The starting design is a nanobody of 116 residues, and it has no well-defined place on its target, a bacterial glutaredoxin family protein. Every structure and outcome described here comes from computation and has yet to be checked by experiment.

The target sequence: MTDKPYTKLTVYSSTWCGDCRVAKKFLEEHGVDYELIEIDKDPAAAELLEAKTGKRGIPYFVLDDERWVRAYIPKQGFDREGMAELLGVEDS

The starting nanobody: QVQLQESGGGLVQPGGSLRLSCAASGDISKFRVAGWYRQSPGKQRELVATIDSDGGTYHVYSVKGRFTISRENAKNAWYLQMNSLKPEDTGVYYCHAVDFYFRESWGQGTQVTVSS

Computed backbone of the complex, before any changes:
Amino acid sequence: MTDKPYTKLTVYSSTWCGDCRVAKKFLEEHGVDYELIEIDKDPAAAELLEAKTGKRGIPYFVLDDERWVRAYIPKQGFDREGMAELLGVEDS
Amino acid sequence: QVQLQESGGGLVQPGGSLRLSCAASGDISKFRVAGWYRQSPGKQRELVATIDSDGGTYHVYSVKGRFTISRENAKNAWYLQMNSLKPEDTGVYYCHAVDFYFRESWGQGTQVTVSS
């Protein structure tokens, strides 16, 4: 018997963000449900992201409204391998 | 802080073309992403197109195939070529940039009106 590692995924994103589009495509390809927050359309969400993480870096994943995980590697983009491991999906 | 200024807007008939330019007061190689937004009357500002620091582009579905974003680092400028213009493209167009510290810069806007 195995427990799921999370029950809810929220993705902090922006419409201008190419790495975020890659992240969303990855989630959709693996059938991972998520709630989308676009910080360029939601100033309060942008403020919360900055309060929690110290900056407005995106994409950011939030598990169960409490575990904030950076979903990008600076200057490299979406952390595909890291997020596949985090979410328990096969990346191939 | 880098200042952005749009130019190239105007009145054009349906099916016509315009080319928007965004001039930056500083080195645009420092931008992670440069782009264009537009705001139609009574609507929120929406993304139109982006160009990343490595030259990758993205265009929203409603303009794909009609609009083309490009940039010219030597002139500290980026452009939006708008072809096959439609009345629904009418609005104020803003250039926008985000640096590697996620700081945003906005232009003042240029009016594009597509009407017969």

Numbering runs sequentially along each chain, not by an antibody scheme. Replacements are always in the binder, and each mutant is made from and compared with the parent, the best design so far.

Is the mutant with T50E and Y58S, both in CDR2, predicted to hold the target more tightly? Seemingly not; its modelled grip loosens. It gains a negative charge and gives up an aromatic ring, but neither design settles into a pose, so contacts cannot explain the difference. The starting design remains the parent.

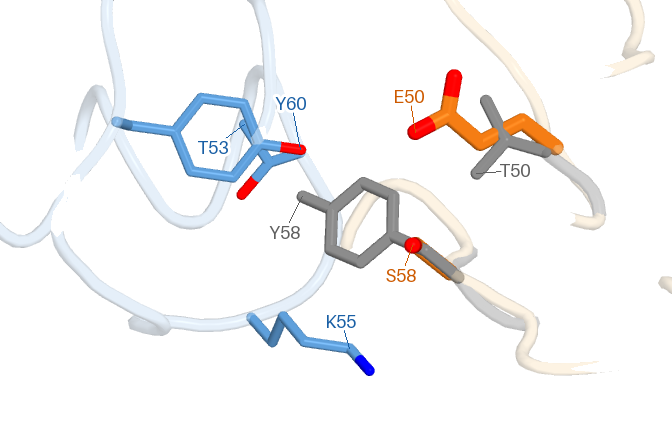
T50E and Y58S near target T53, K55 and Y60, with the old binder laid onto the new pose; in close-ups, old side chains are gray, new ones orange and target residues blue. Here and below, any dashes link polar atoms that lie close in one sampled model; the text counts only contacts that most of the models share.

How does G56T in CDR2 with F102Y in CDR3 stack up against the parent on predicted binding? Far ahead of it. A definite pose appears, with binder Y102 lying against target loop residues W16, R56, G57 and Y72 and hydrogen bonding to the backbone of target I58. Binder T56 makes no lasting contact. The added hydroxyl at 102 may help fix the ring in place, though either replacement could contribute. This mutant becomes the parent.

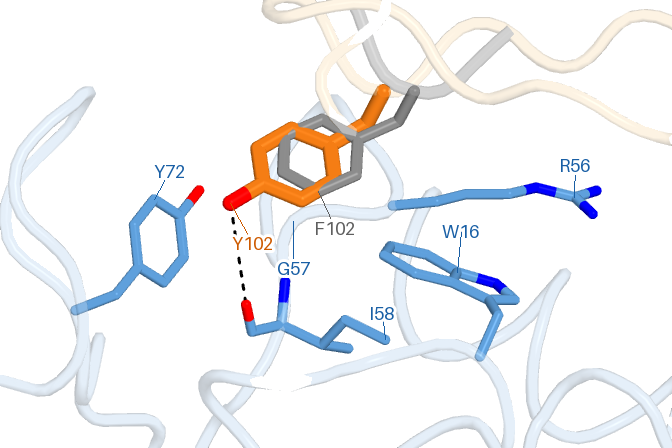
F102Y among target W16, R56, G57, I58 and Y72.

Put plainly, are V33I in CDR1, Y58F and E104Q in CDR3 expected to help or harm binding? They harm it greatly in the model, and the pose is lost. In the parent, binder V33 rests on target W16, binder Y58 lies against target R21, and binder E104 grazes target R56. Crowding beside the tryptophan, a missing hydroxyl or a lost charge could each be responsible.

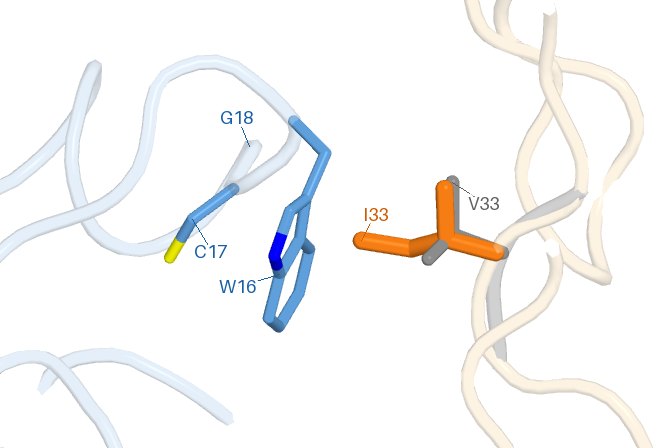
V33I near target W16, C17 and G18, overlaid on the parent's pose.

In your opinion, do D52N in CDR2 and Y102F push the predicted affinity up or down? Sharply down, with no reliable pose. Binder D52 has no regular partner in the parent, whereas Y102 bonds to the target's I58 backbone. Phenylalanine keeps the ring but cannot make that bond, a plausible cause, although D52N is not cleared.

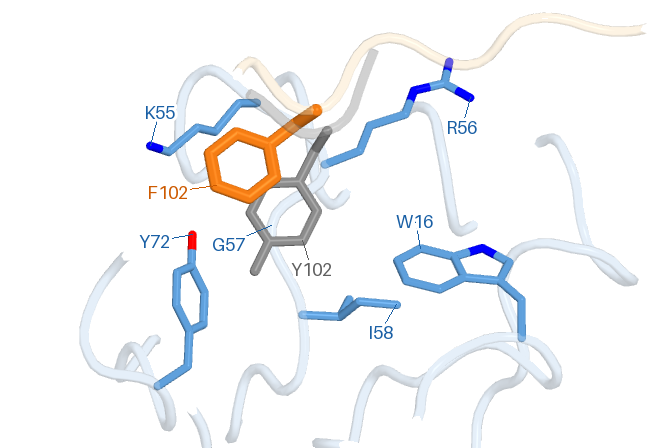
Y102F by target W16, K55, R56, G57, I58 and Y72, overlaid on the parent's pose.

Does the mutant with V98I and Y102M, both in CDR3, grip more tightly in the model? Seemingly not; its predicted hold is far looser and its placement uncertain. The parent's V98 and Y102 both touch target W16. Isoleucine adds bulk there, while flexible methionine probably makes a poor substitute for a flat ring.

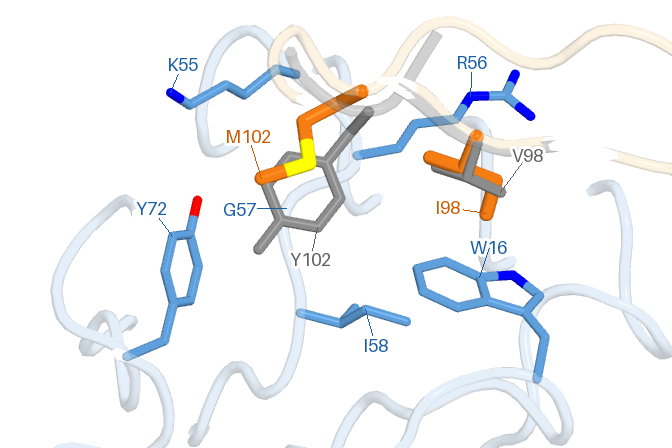
Y102M and V98I by target W16, K55, R56, G57, I58 and Y72, overlaid on the parent's pose.

Where do R32P in CDR1, Y58K and Y102L leave predicted binding relative to the parent? Far behind, without a settled pose. Binder R32 normally lies on target W16 and forms a salt bridge with target D19, which proline cannot do. Lysine at 58 would put a positive charge beside target R21, and leucine removes the ring at 102. Any of these could be costly.

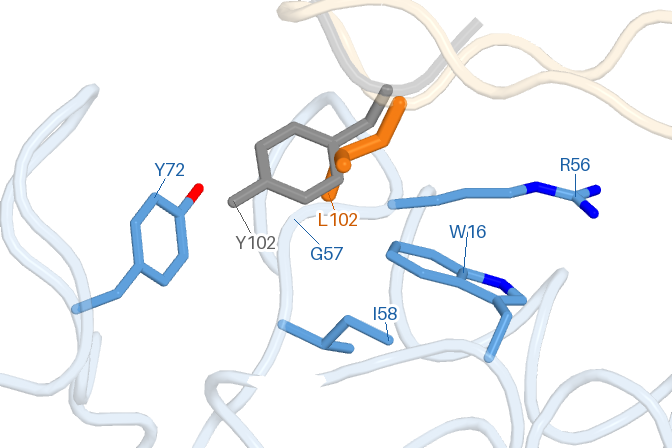
Y102L by target W16, R56, G57, I58 and Y72, overlaid on the parent's pose.

Are R32I and Y58Q predicted to help binding or harm it? They do it great harm in the model, and no clear pose survives. Even with binder Y102 intact, losing both the charge facing target D19 and the ring against target R21 appears to be too much.

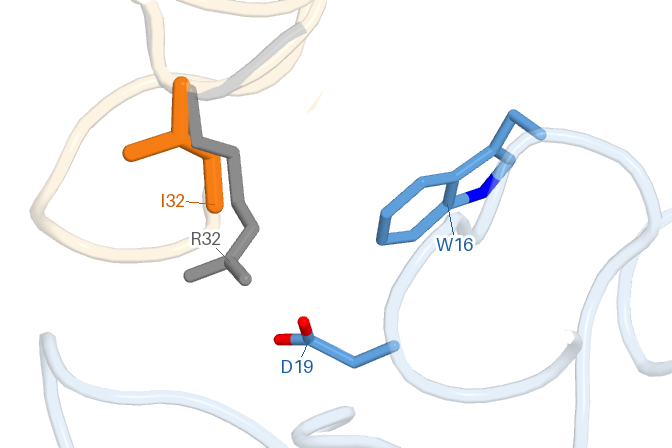
R32I near target W16 and D19, overlaid on the parent's pose.

Which way would you expect R32K and Y102W to move the computed affinity? It goes up. Binder K32 keeps the salt bridge to target D19, though it gives up arginine's contact with target W16. Binder W102 loses the backbone hydrogen bond but covers target W16, K55, R56, G57, I58 and Y72. The broader ring may make up for the missing bond, but the credit cannot be divided between the replacements. Both pass into the new parent.

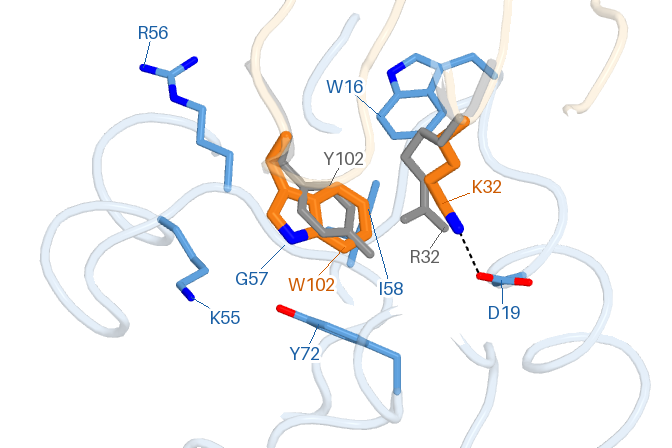
Y102W and R32K with target W16, D19, K55, R56, G57, I58 and Y72.

Is a tighter hold predicted for the mutant with T50I and Y58E? Seemingly not; the modelled grip loosens greatly and the pose becomes doubtful. The parent's T50 touches target W16 and its Y58 touches target R21. Glutamate might seem a natural partner for arginine, but no such pairing is established. The lost ring or the larger, nonpolar residue at 50 may be the trouble.

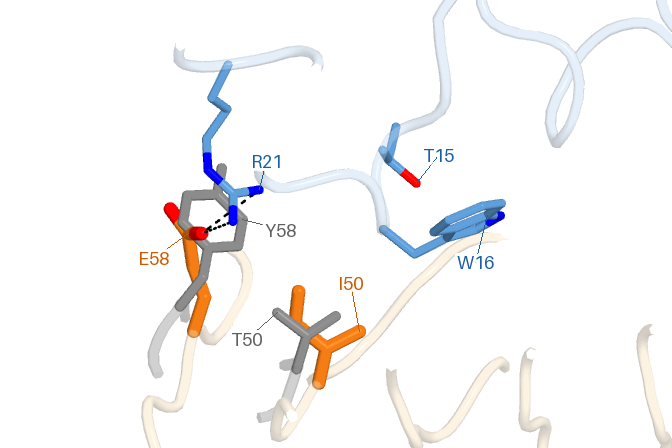
T50I and Y58E near target T15, W16 and R21.

How does the mutant with Y58S and V98I compare with the parent on predicted binding? It falls far behind and has no dependable pose. Serine is probably too short to replace tyrosine's contact with target R21, and isoleucine may crowd target W16 where valine fits.

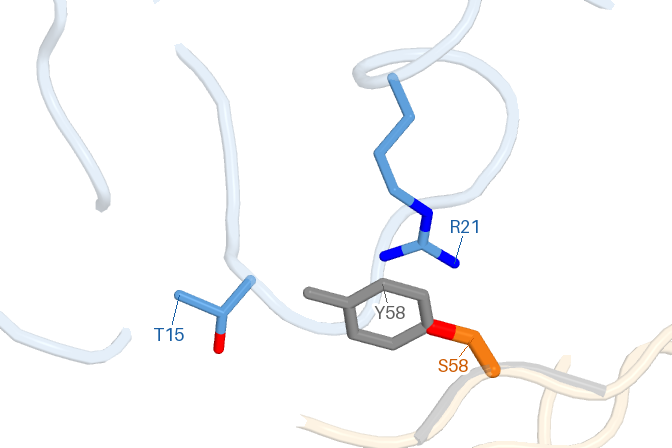
Y58S near target T15 and R21, overlaid on the parent's pose.

Simply put, should T50Y, together with F100Q and W102I in CDR3, help or harm modelled binding? They harm it severely, leaving the binder without a defined position. Tyrosine needs much more room than threonine beside target W16, and isoleucine offers much less surface than tryptophan to the target loops around R56 and Y72. Binder F100 only brushes target K75 in the parent, so its part is harder to judge.

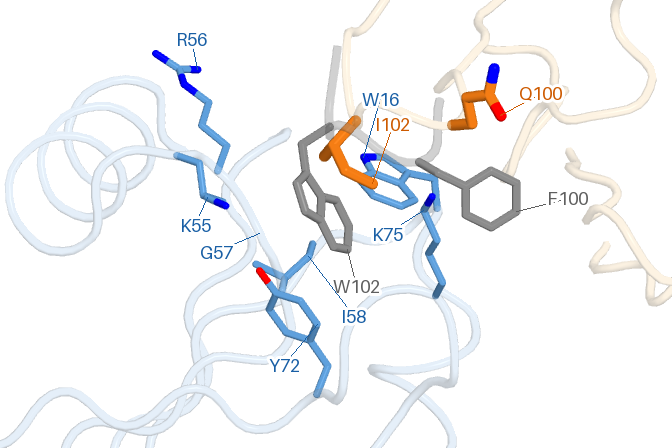
W102I and F100Q by target W16, K55, R56, G57, I58, Y72 and K75, overlaid on the parent's pose.

What is your view of F100L and Y101F in CDR3: does predicted affinity go up or down? Far down, and the pose is no longer secure. The contacts do not explain this, since the parent's F100 hardly reaches target K75 and its Y101 has no consistent partner. These residues may help shape the loop that presents binder W102.

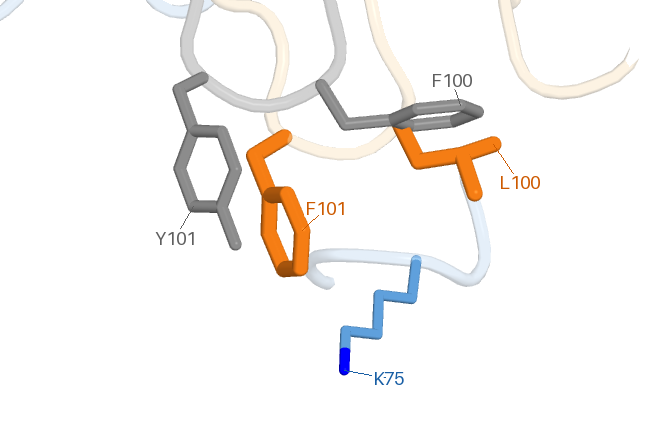
Y101F and F100L near target K75.

Does the mutant with V33I, T50N and Y58V hold on more tightly in the prediction? Seemingly not; its computed grip is much weaker, with no convincing pose. Binder positions 33 and 50 both meet target W16, so its seat is altered twice over, while valine removes the ring beside target R21.

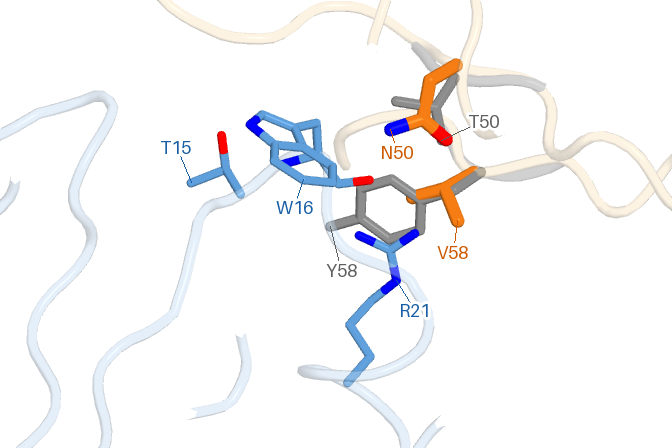
T50N and Y58V near target T15, W16 and R21, overlaid on the parent's pose.

How do T50Q and Y101N measure up to the parent on predicted binding? Far behind it. Binder Q50 still touches target W16 and adds hydrogen bonds to its backbone and to target R21, while position 101 stays without a steady contact. Elsewhere, however, binder V33 leaves target W16, and two framework hydrogen bonds disappear: binder Y37 to target D40, and binder Q44 to the backbone of target K41. The new bonds seem to come with a shift that costs more than they provide.

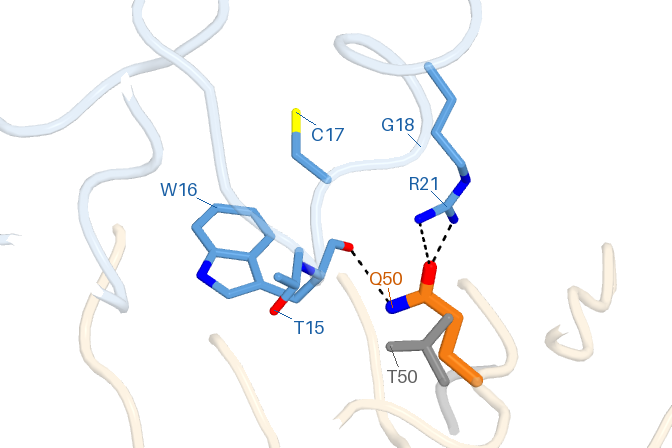
T50Q with target T15, W16, C17, G18 and R21.

Are Y58D and W102Y expected to be a help or a harm to binding? A harm, according to the model. Binder D58 stays against target R21 and forms a salt bridge with it. Binder Y102 regains the bond to the target's I58 backbone but lacks tryptophan's contact with target K55, and binder F100 settles onto target K75. These contacts look favorable overall and do not readily explain the decline. Perhaps a salt bridge, which competes with water, is worth less here than the ring at 58.

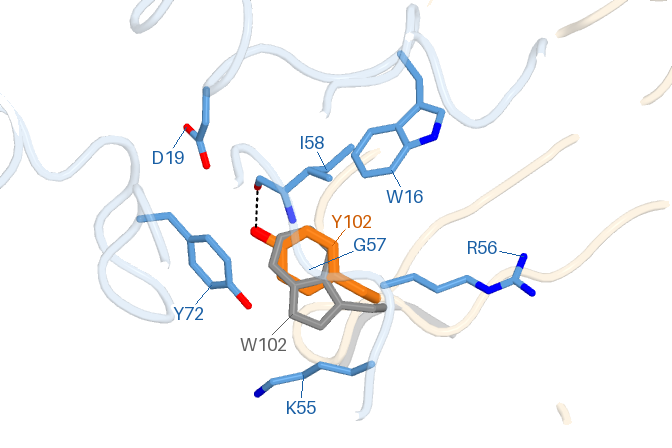
W102Y with target W16, D19, K55, R56, G57, I58 and Y72.

Would you say T50L, with H96Y and V98M in CDR3, raises or lowers the predicted affinity? It drops steeply, and no firm pose remains. All three of the parent's residues touch target W16, and all three replacements are larger. Together they probably leave too little room for the tryptophan.

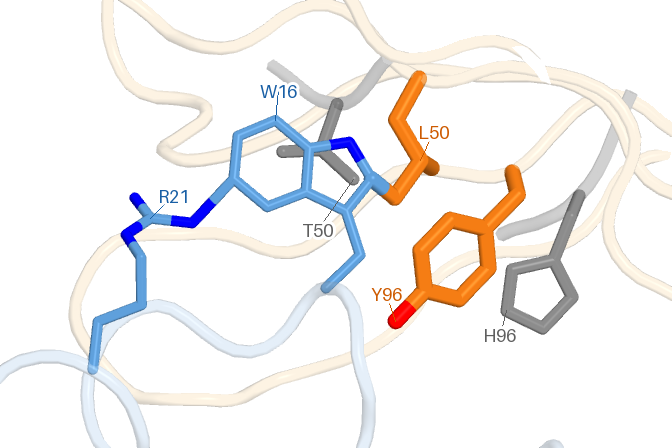
T50L and H96Y near target W16 and R21.

Is the mutant with A34H in CDR1, T56S and W102Y predicted to cling more tightly? Seemingly yes. Binder positions 34 and 56 make no persistent target contact before or after. Binder Y102 touches target W16, R56, G57, I58 and Y72, without reaching K55 or bonding to the I58 backbone. The contacts do not account for the gain, which may come indirectly from how the binder's loops are supported. All three replacements carry forward into the new parent.

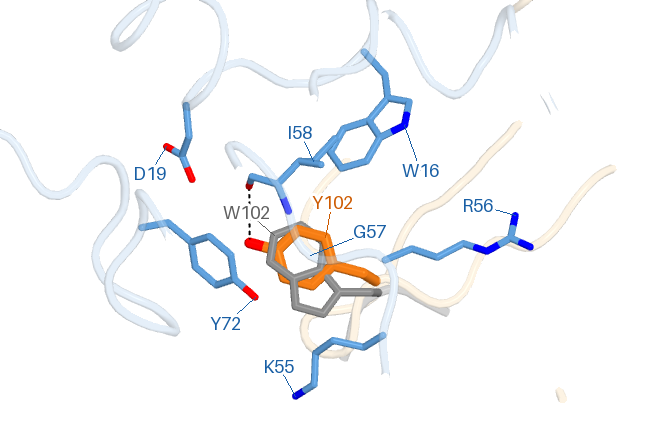
W102Y among target W16, D19, K55, R56, G57, I58 and Y72.

How do Y58F and Y102E fare against the parent in predicted binding? They trail far behind, with the pose unresolved. Glutamate at 102 could in principle pair with target R56, but it replaces a ring that lies across the surrounding loops, which is the likelier problem. The hydroxyl removed from binder Y58, beside target R21, may also matter.

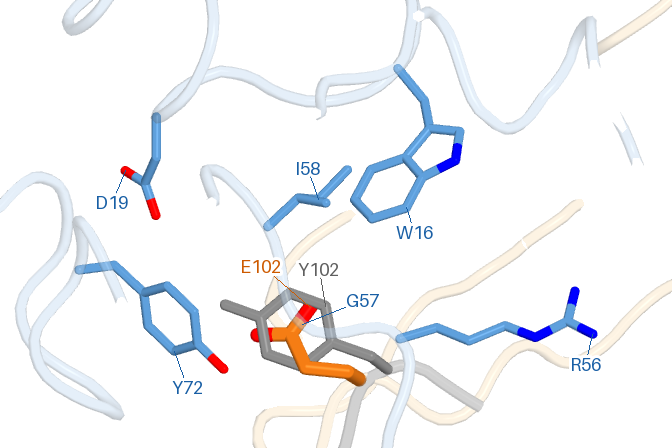
Y102E with target W16, D19, R56, G57, I58 and Y72.

In plain terms, do K32Y and S56Y help or harm the computed binding? They harm it badly in the model, and the binder has no assured pose. Tyrosine at 32 cannot form lysine's salt bridge to target D19. Binder S56 has no stable contact to lose, though a bulky ring there might disturb CDR2.

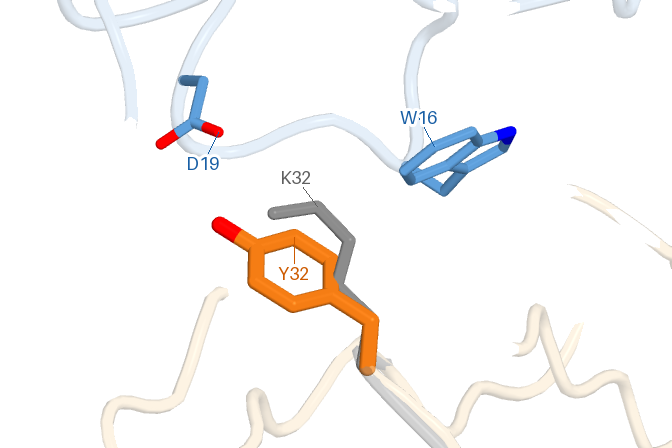
K32Y near target W16 and D19, overlaid on the parent's pose.

The best design overall is therefore the mutant made with A34H, T56S and W102Y. It differs from the start by R32K, A34H, G56S and F102Y, has a well-defined modelled interface, and is predicted to bind far better.

Its sequence: QVQLQESGGGLVQPGGSLRLSCAASGDISKFKVHGWYRQSPGKQRELVATIDSDGSTYHVYSVKGRFTISRENAKNAWYLQMNSLKPEDTGVYYCHAVDFYYRESWGQGTQVTVSS

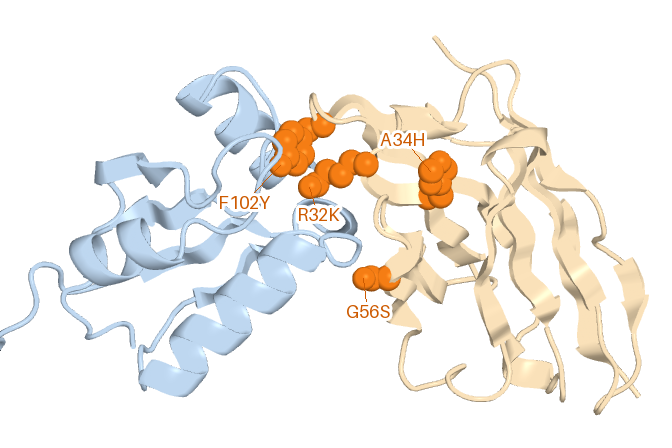
The whole final complex, with the target pale blue, the binder pale orange and side chains that differ from the start as orange spheres.

The predictions favor a binder built around target W16, enclosed by binder V33, L47, T50, H96, V98 and Y102. At binder position 102 they favor tyrosine or tryptophan, a broad ring with a polar group that can also cover target R56, G57, I58 and Y72. Around this center, they favor a positive side chain at binder position 32 for target D19, tyrosine at 58 against target R21, and phenylalanine at 100 against target K75. The framework contributes too, with binder Y37 and Q44 hydrogen bonding to target D40 and K41.

The changes to avoid, on these predictions, are larger side chains at binder positions 33, 50, 96 and 98, loss of the charge at 32, a nonaromatic residue at 102, and replacement of Y58, even by an acid that can pair with target R21. Because every mutant combines replacements, these preferences are inferred from patterns across them. Extra hydrogen bonds or salt bridges do not by themselves improve predicted binding, and keeping the fit around target W16 appears to matter more.